Target, a HicB family antitoxin of a type II toxin-antitoxin system from Chloroflexota: MTQRFAISVALDDYGHLTGSVPALEGCAATGRDMEEMLERLEEEVKLQLTDRGEIDGDIELVGYDIRVV

Starting antibody Fv: VH: EVQLVESGGDLVKPGGSLKLSCAASGFTFSKYWMSWVRQTPDKRLEWVATIKGDGSDTYYPDTVKGRFTISRDNAKNTLYLQMSSLKSEDTAMYYCTRPLGGSSSPGYTLRYWGQGTSVTVSS VL: NIMMTQSPSSLAVSAGEKVTMNCKSSQSLSYGSPPFINLAWYQQKPGQSPKLLIYWASKRASGVPDRFTGSGSGTDFTLTISSVQTEDLAVYYCHQSDYDGRFTFGGGTKLEIK

Folding the sequences together gives this model.
């Protein structure tokens, strides 16, 4: 089964991207670009789901906007 | 379901040594940086030590550097604090803490705290 | 080192009243991207361990009642309790962290219920 998570993405003052998953408490990751941030964010999602015994197949991150300050 | 249980606190004389343990359960221990935080009798909270998930790096404030060593055994899900050259100002409740997110997460917000173990350094 | 200063050191209010307490950092914490400001608030009830209330300056931790609100940026941060309950008797601490797993706490604000 594919578990889908909506994400929010922001660009920080250092030009790095930070993504978060509002449905998961404190779930966020930072990367130099979108690919690195999404890879790290998926790792954080998997970690939380594994710790809660709720992992059920693949993870998909969906529905994001990049905010530039 | 996350549990952190500290042990090993005791009454010791100045100059003595003590080793604290923290038994961790309910999460993938090796994926989290872990920290010790102490609370002195005046209720101030002070950071004591931090260790990376794989144990590769450790960090200390100047107040304990050279006297305290944080370590972990990921096979036993246990965090340690070896304290040496103890002083009266080391008297505190010592808490084991786990951050909000894993190693890819920004920041070290302390999501889970154990019950603490009491250390008293007195003549 | 970033120093954290809390005010007031203590206060006493009646149940149902609004409470605001302050935390000031010696350096700006706004270099990170909002909402990921590395500032947190903890509650410590008598005889208990500290408990996370607010992370990233303004996000409520799971299970924290919505009467607790964190706000602020830069060097000035506040914790607000909109309608204080008797179970809110505690010491409240602010906390910042850096990239190296180093962190500091404010001196705490003791809240008493009349």
């Amino acid at each position: 089964m594919t578990q889908r998570f909506a994400i929010s993405v922001a660009l920080d003052d250092y030009g790095h991207l930070t993504g978060s998953v509002p449905a998961l408490e404190g779930c966020a990751a930072t990367g130099r670009d979108m690919e690195e941030m999404l890879e790290r964010l998926e790792e954080e999602v998997k970690l939380q789901l594994t710790d809660r015994g709720e992992i059920d197949g693949d993870i998909e991150l969906v529905g994001y906007d990049i905010r530039v300050v | 379901e996350v549990q952190l249980v500290e042990s090993g606190g005791d009454l010791v004389k100045p100059g003595g040594s003590l080793k604290l343990s923290c038994a961790a359960s309910g999460f993938t221990f090796s994926k989290y940086w872990m920290s010790w935080v102490r609370q002195t009798p005046d209720k101030r909270l002070e950071w004591v030590a931090t260790i990376k998930g794989d144990g590769s790096d450790t960090y200390y404030p100047d107040t304990v550097k050279g006297r305290f060593t944080i370590s972990r055994d990921n096979a036993k899900n246990t965090l340690y604090l070896q304290m040496s050259s103890l002083k009266s100002e080391d008297t505190a409740m010592y808490y084991c803490t786990r951050p909000l997110g894993g190693s890819s997460s920004p920041g070290y917000t302390l999501r889970y705290w154990g019950q603490g173990t009491s250390v008293t350094v007195s003549s | 080192n970033i120093m954290m200063t809390q005010s007031p050191s203590s206060l006493a209010v009646s149940a149902g009243e609004k409470v605001t307490m302050n935390c000031k950092s010696s350096q700006s914490l706004s270099y990170g991207s909002p909402p990921f400001i590395n500032l947190a608030w903890y509650q410590q009830k008598p005889g208990q361990s500290p408990k996370l209330l607010i992370y990233w300056a303004s996000k409520r931790a799971s299970g924290v009642p919505d009467r607790f609100t964190g706000s602020g940026s830069g060097t000035d941060f506040t914790l607000t309790i909109s309608s204080v309950q008797t179970e809110d008797l505690a010491v409240y601490y602010c906390h910042q962290s850096d990239y190296d797993g180093r962190f500091t706490f404010g001196g705490g604000t003791k809240l008493e219920i009349k």

Numbering is sequential along each chain. Binder residues are marked VH or VL, and all others belong to the target. Structures and binding outcomes alike are computed, not measured.

The site spans a helix, a sheet and a loop of the target. On the helix, VH F27, T28, K31 and Y32 gather around L47 and D51, while the backbone of VH G102, S104 and S105 hydrogen-bonds to E44. On the sheet, VL F36 covers T18, S20 and A28. The loop at E25 and G26 meets VH L100 and R111 and VL Y55, W56 and S62.

Should VH L100K and VL A61P be adopted, the target is predicted to be held far more weakly. VH L100 lies against E25 and G26, and VL A61 grazes E25. The mutant cannot be placed reliably, so its contacts offer no explanation.

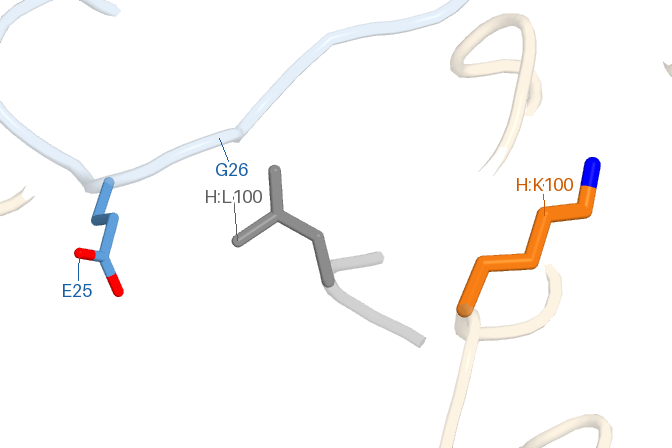
VH L100K overlaid on the earlier pose near E25 and G26, with the old side chain gray, the new one orange and target residues blue. Here and below, any dashes link polar atoms that lie close in one sampled model; a bond that most other predictions lack is treated as absent in the text.

With VH T28V and VL Y31W, predicted binding holds steady. Valine loses the side-chain hydrogen bond to D51 but keeps the backbone one and meets L47, perhaps an even trade. VL W31, like the tyrosine, only brushes Y14. Neither mutation is kept.

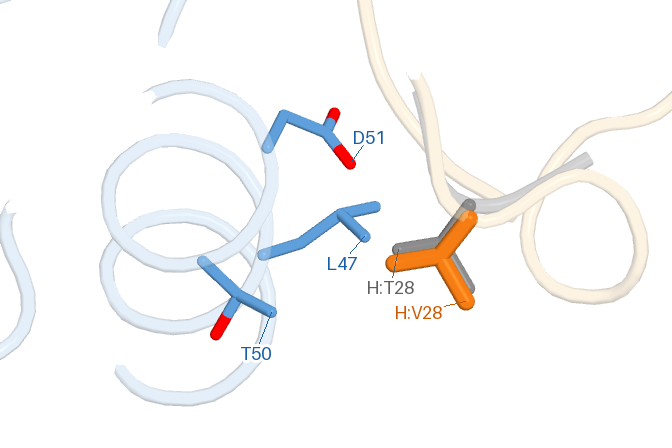
VH T28V with target L47, T50 and D51.

It would seem that VH R98K, VL Y55N and VL S62I leave predicted affinity far lower. No dependable pose emerges. Losing the VL Y55 ring, which covers E25 and G26 and hydrogen-bonds to the G26 backbone, is one plausible cause.

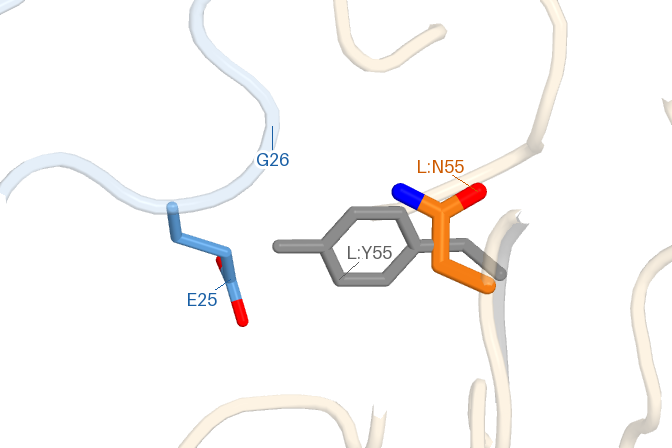
VL Y55N overlaid on the earlier pose near target E25 and G26.

Should VH G26K, VH L100R and VL Y55K be adopted, a far weaker hold is expected. The pose is again uncertain. Positive charge near E25 might look attractive, but it comes here at the cost of the leucine and tyrosine that cover the loop.

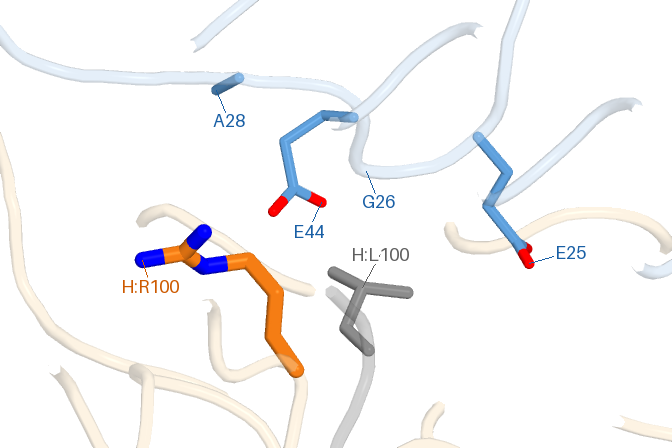
VH L100R overlaid on the earlier pose near target E25, G26, A28 and E44.

With VH Y108R, VL S33N and VL P35E, predicted binding improves. VL E35 forms a salt bridge with R67 where proline made no lasting contact, the likeliest source of the gain. VL N33 touches the target only lightly, and VH R108 stays clear. All three are carried forward in the best design so far.

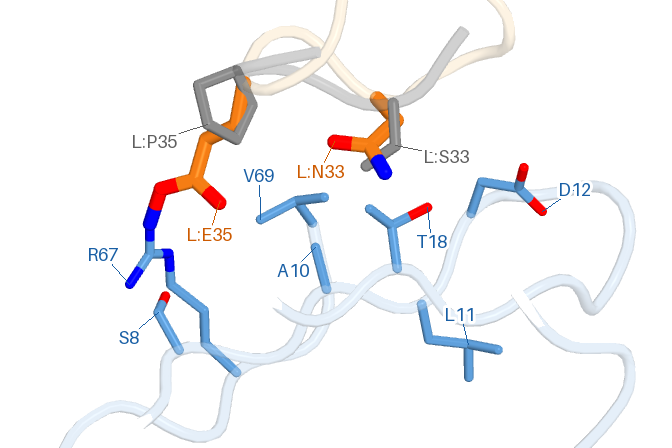
VL S33N and P35E with target residues including A10, D12, R67 and V69.

It would seem that VH S103H and VL F103S leave predicted affinity about where it was. The histidine merely skims E43 and E44, and VL position 103 makes no lasting contact either way. The pair is set aside.

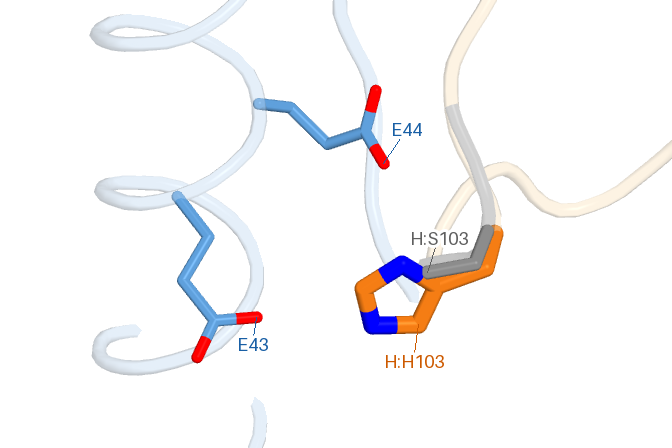
VH S103H with target E43 and E44.

Should VH L100Y, VH S104Q and VL G32A be adopted, the modelled hold on the target weakens. VH Y100 adds a hydrogen bond to E25, VH Q104 bonds to R40 and E43, and VL A32 rests against D12. These added contacts do not explain the decline.

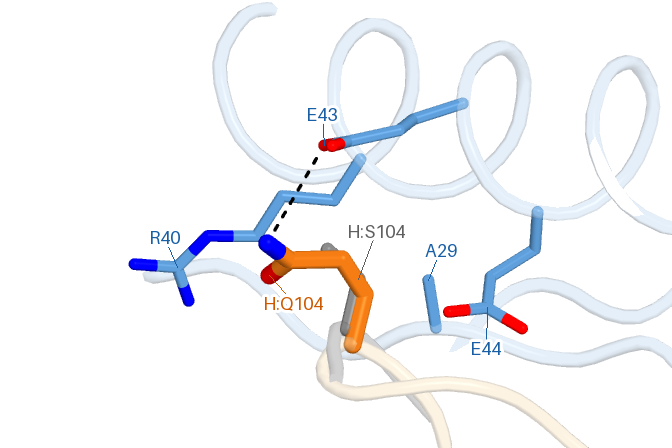
VH S104Q with target A29, R40, E43 and E44.

With VH G101P, VH R111G, VL F36L and VL Y55W, predicted binding weakens sharply. The mutant has no trustworthy pose. It removes the arginine that pairs with E25 and alters aromatic residues on both sheet and loop, so the cause cannot be isolated.

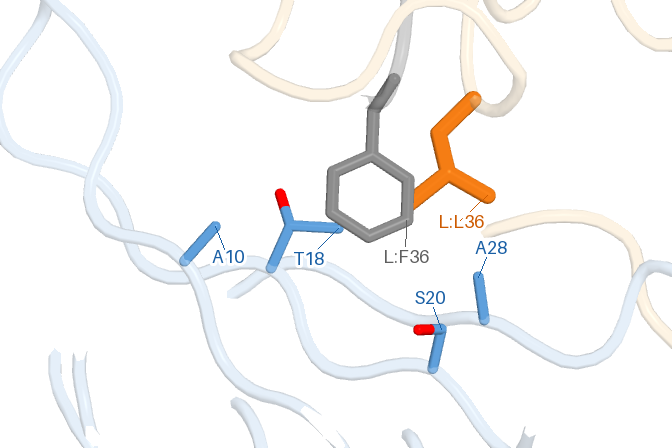
VL F36L with target A10, T18, S20 and A28.

It would seem that VH G101P and VL S62P leave computed affinity far lower. The complex cannot be modelled with confidence. Proline lacks a backbone NH, which could abolish the VL S62 bond to E25, and it may distort CDR-H3 beside E44.

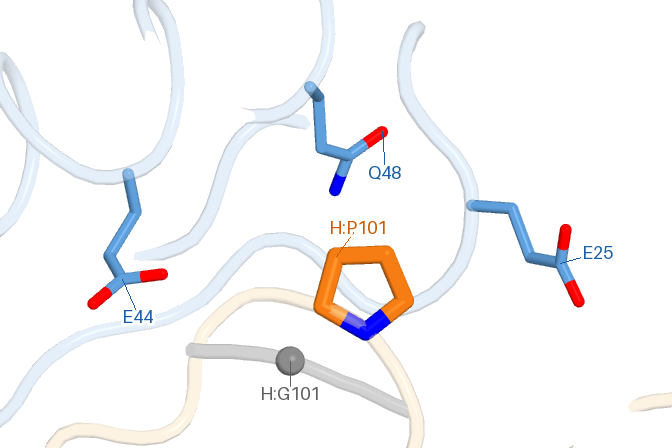
VH G101P with target E25, E44 and Q48.

Should VH L100Y, VH S105N and VL W56Q be adopted, the target is expected to be held more weakly. VH Y100 again bonds to E25, and VH N105 trades its bond to E44 for bonds to the G26 and A28 backbone. VL Q56 loses the tryptophan's contact with G26 and A28, and VL F36 leaves S20. The new polar contacts may not repay the lost aromatic cover.

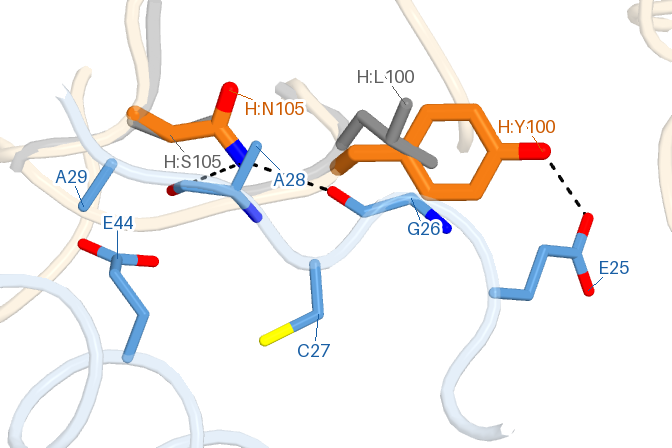
VH S105N and L100Y with target E25 through A29 and E44.

With VH W33Y, VH P99F, VH S103H and VL F103S, modelled binding improves. Only VH H103 reaches the target, lightly at E44. The last two mutations were neutral as a pair, so the gain appears to need one or both of the first two, perhaps through loop shape. All four join the best design so far.

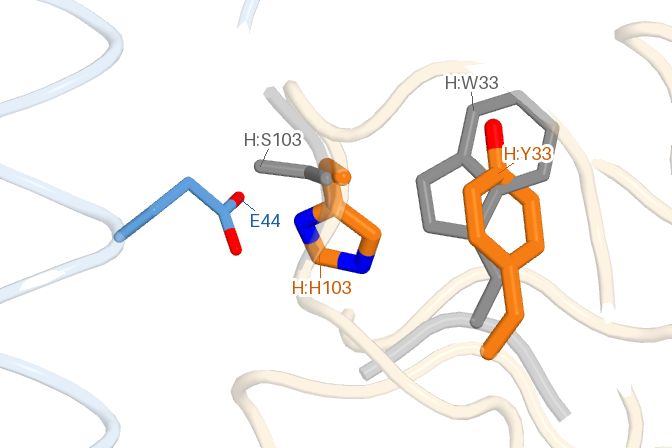
VH S103H and W33Y with target E44.

It would seem that VH R111K and VL Y55N leave predicted affinity far lower. Lysine keeps the salt bridge to E25 but not arginine's close packing, VL N55 loses hold of E25 and G26, and VH S105 releases E44. Charge pairing alone appears insufficient at this loop.

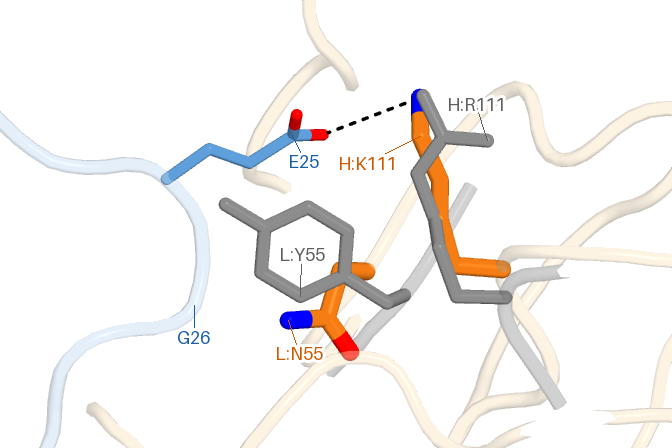
VH R111K and VL Y55N with target E25 and G26.

Should VH G102A, S104T, S105L and P106A be adopted, a far weaker hold is predicted. VH A102 still bonds to E44 and VH A106 still meets A28, but VH T104 disengages and VH L105 moves to T30. A new bond from VH H103 to E44 apparently cannot replace those made by the serines' backbone.

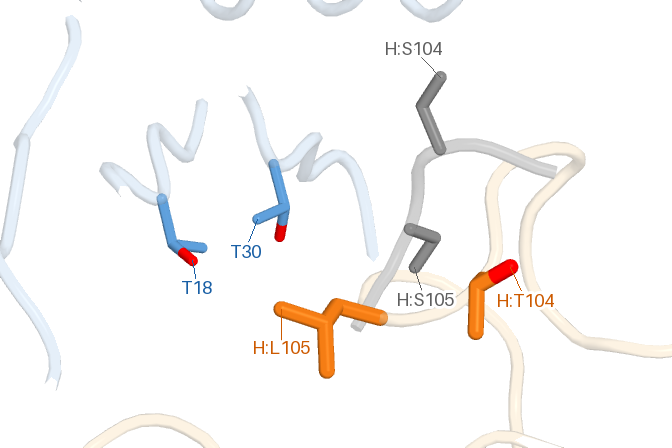
VH S104T and S105L near target T18 and T30, with the old binder overlaid on the new pose.

With VH Y32L, VH G101M, VL G32E and VL Y55G, computed binding falls steeply. No reliable pose is found. The mutant lacks the tyrosines that bond to D51 and G26, and it may also set a glutamate against the acidic D12 and D13.

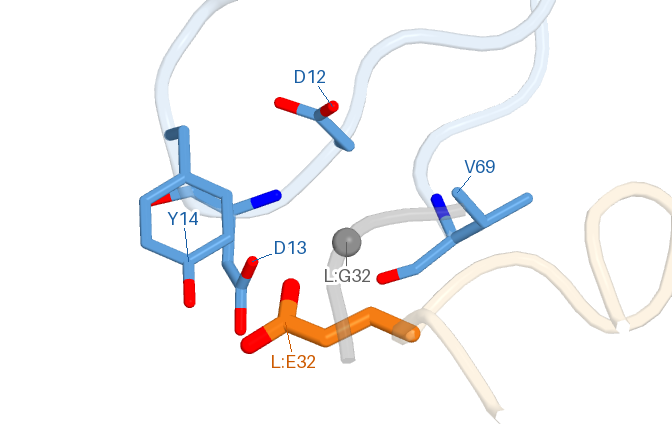
VL G32E overlaid on the earlier pose near target D12, D13, Y14 and V69.

It would seem that VH F99A with VL N33F, S97T and G101F leaves predicted affinity about unchanged. VL F33 settles against A10, L11, D12 and V69, which asparagine at most grazed, while the other positions stay off the target. The extra packing brings no net benefit, and none of these is kept.

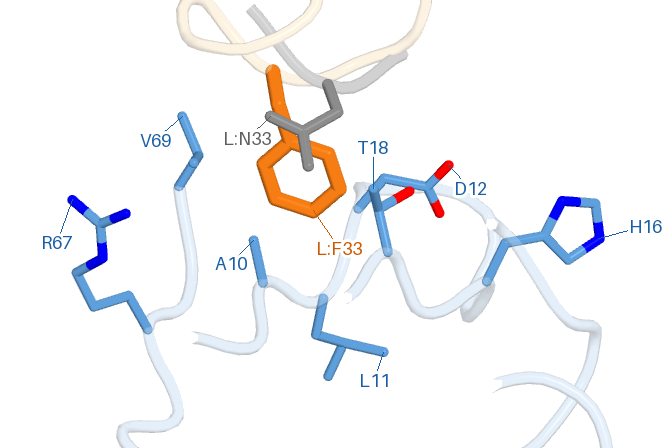
VL N33F with target residues including A10, L11, D12 and V69.

Should VL N33F and S103G be adopted, the target is predicted to be held more weakly. Here VL F33 packs only against D12, suggesting that the ring has no fixed seat. VL G103 makes no lasting contact, so any effect it has is probably indirect.

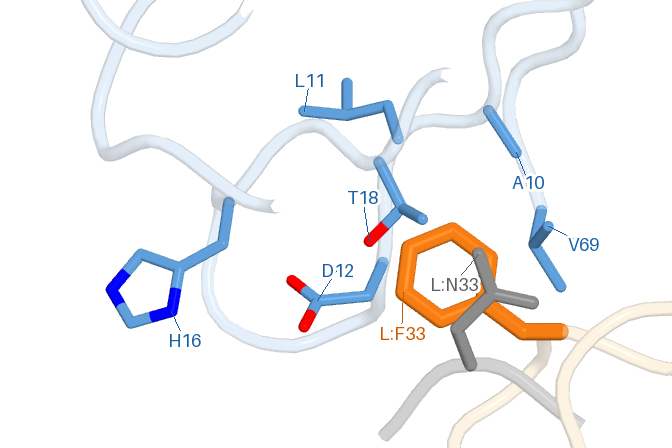
VL N33F with target residues including A10, D12, T18 and V69.

With VH G102R and VL E35W, predicted binding weakens greatly. VH R102 forms salt bridges with E43 and E44, and VL W35 spreads over A10, R67, V68 and V69. However, the salt bridge to R67 disappears, as do the backbone bonds from VH G102, S104 and S105 to E44. Those losses seem to outweigh the gains.

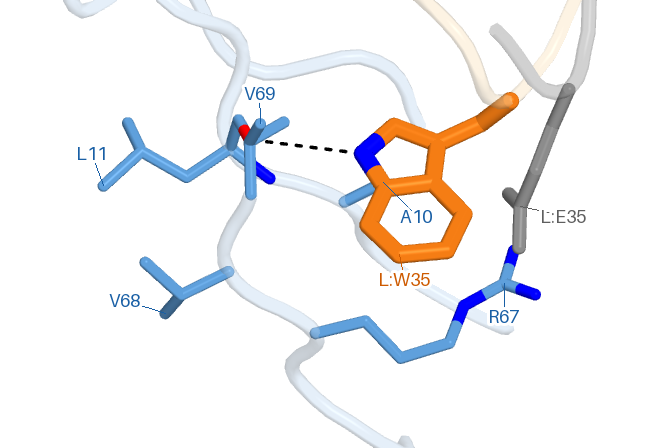
VL E35W with target A10, L11, R67, V68 and V69.

It would seem that VL N38D and R102Q leave predicted affinity higher. Neither position contacts the target steadily, but the VH H103 backbone now bonds to E44 and VH S105 bonds to the G26 backbone. The mutations may act by settling CDR-H3, and both are kept.

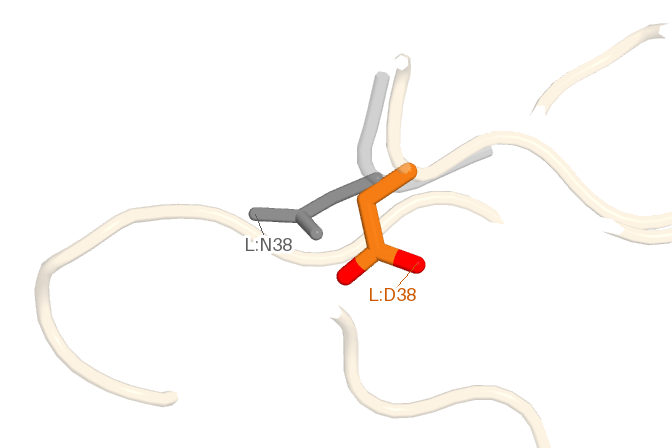
VL N38D, with no target residue close enough to be drawn.

This mutant is the best overall, with a confidently modelled interface and far better predicted binding than the start. It carries VH W33Y, P99F, S103H and Y108R, and VL S33N, P35E, N38D, R102Q and F103S.

Final sequence: VH: EVQLVESGGDLVKPGGSLKLSCAASGFTFSKYYMSWVRQTPDKRLEWVATIKGDGSDTYYPDTVKGRFTISRDNAKNTLYLQMSSLKSEDTAMYYCTRFLGGHSSPGRTLRYWGQGTSVTVSS VL: NIMMTQSPSSLAVSAGEKVTMNCKSSQSLSYGNPEFIDLAWYQQKPGQSPKLLIYWASKRASGVPDRFTGSGSGTDFTLTISSVQTEDLAVYYCHQSDYDGQSTFGGGTKLEIK

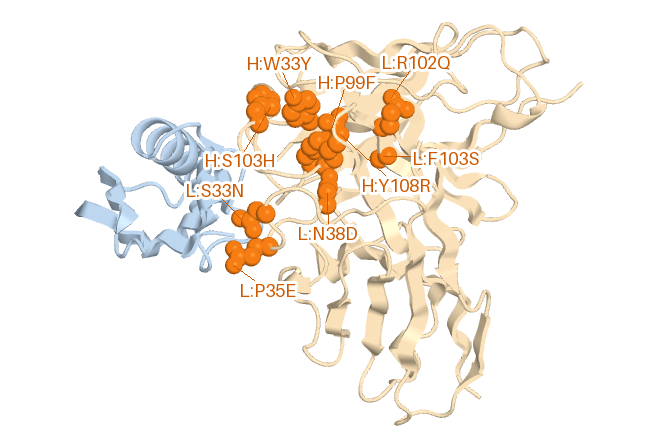
The final complex, with the target pale blue, the binder pale orange and side chains that differ from the start as orange spheres.

The predictions favor a binder that offers its backbone to E44, with small residues at VH 101, 102, 104 and 105. At E25 and G26 they favor close cover by VH L100, VL Y55 and VL W56, supported by the VH R111 salt bridge and the VL S62 backbone. On the sheet they favor aromatic VL F36 over T18, S20 and A28, and an acidic side chain at VL 35 facing R67. L47 and D51 suit the ring and hydroxyl of VH Y32, while VH 28 accepts threonine or valine.

The predictions disfavor mutants that replace VL Y55 or VH L100, enlarge the small CDR-H3 residues, or put proline beside E25 or E44, although each such change was tested alongside others. Added contacts alone are a poor guide, and positions off the interface deserve attention because they may shape the loops that bind.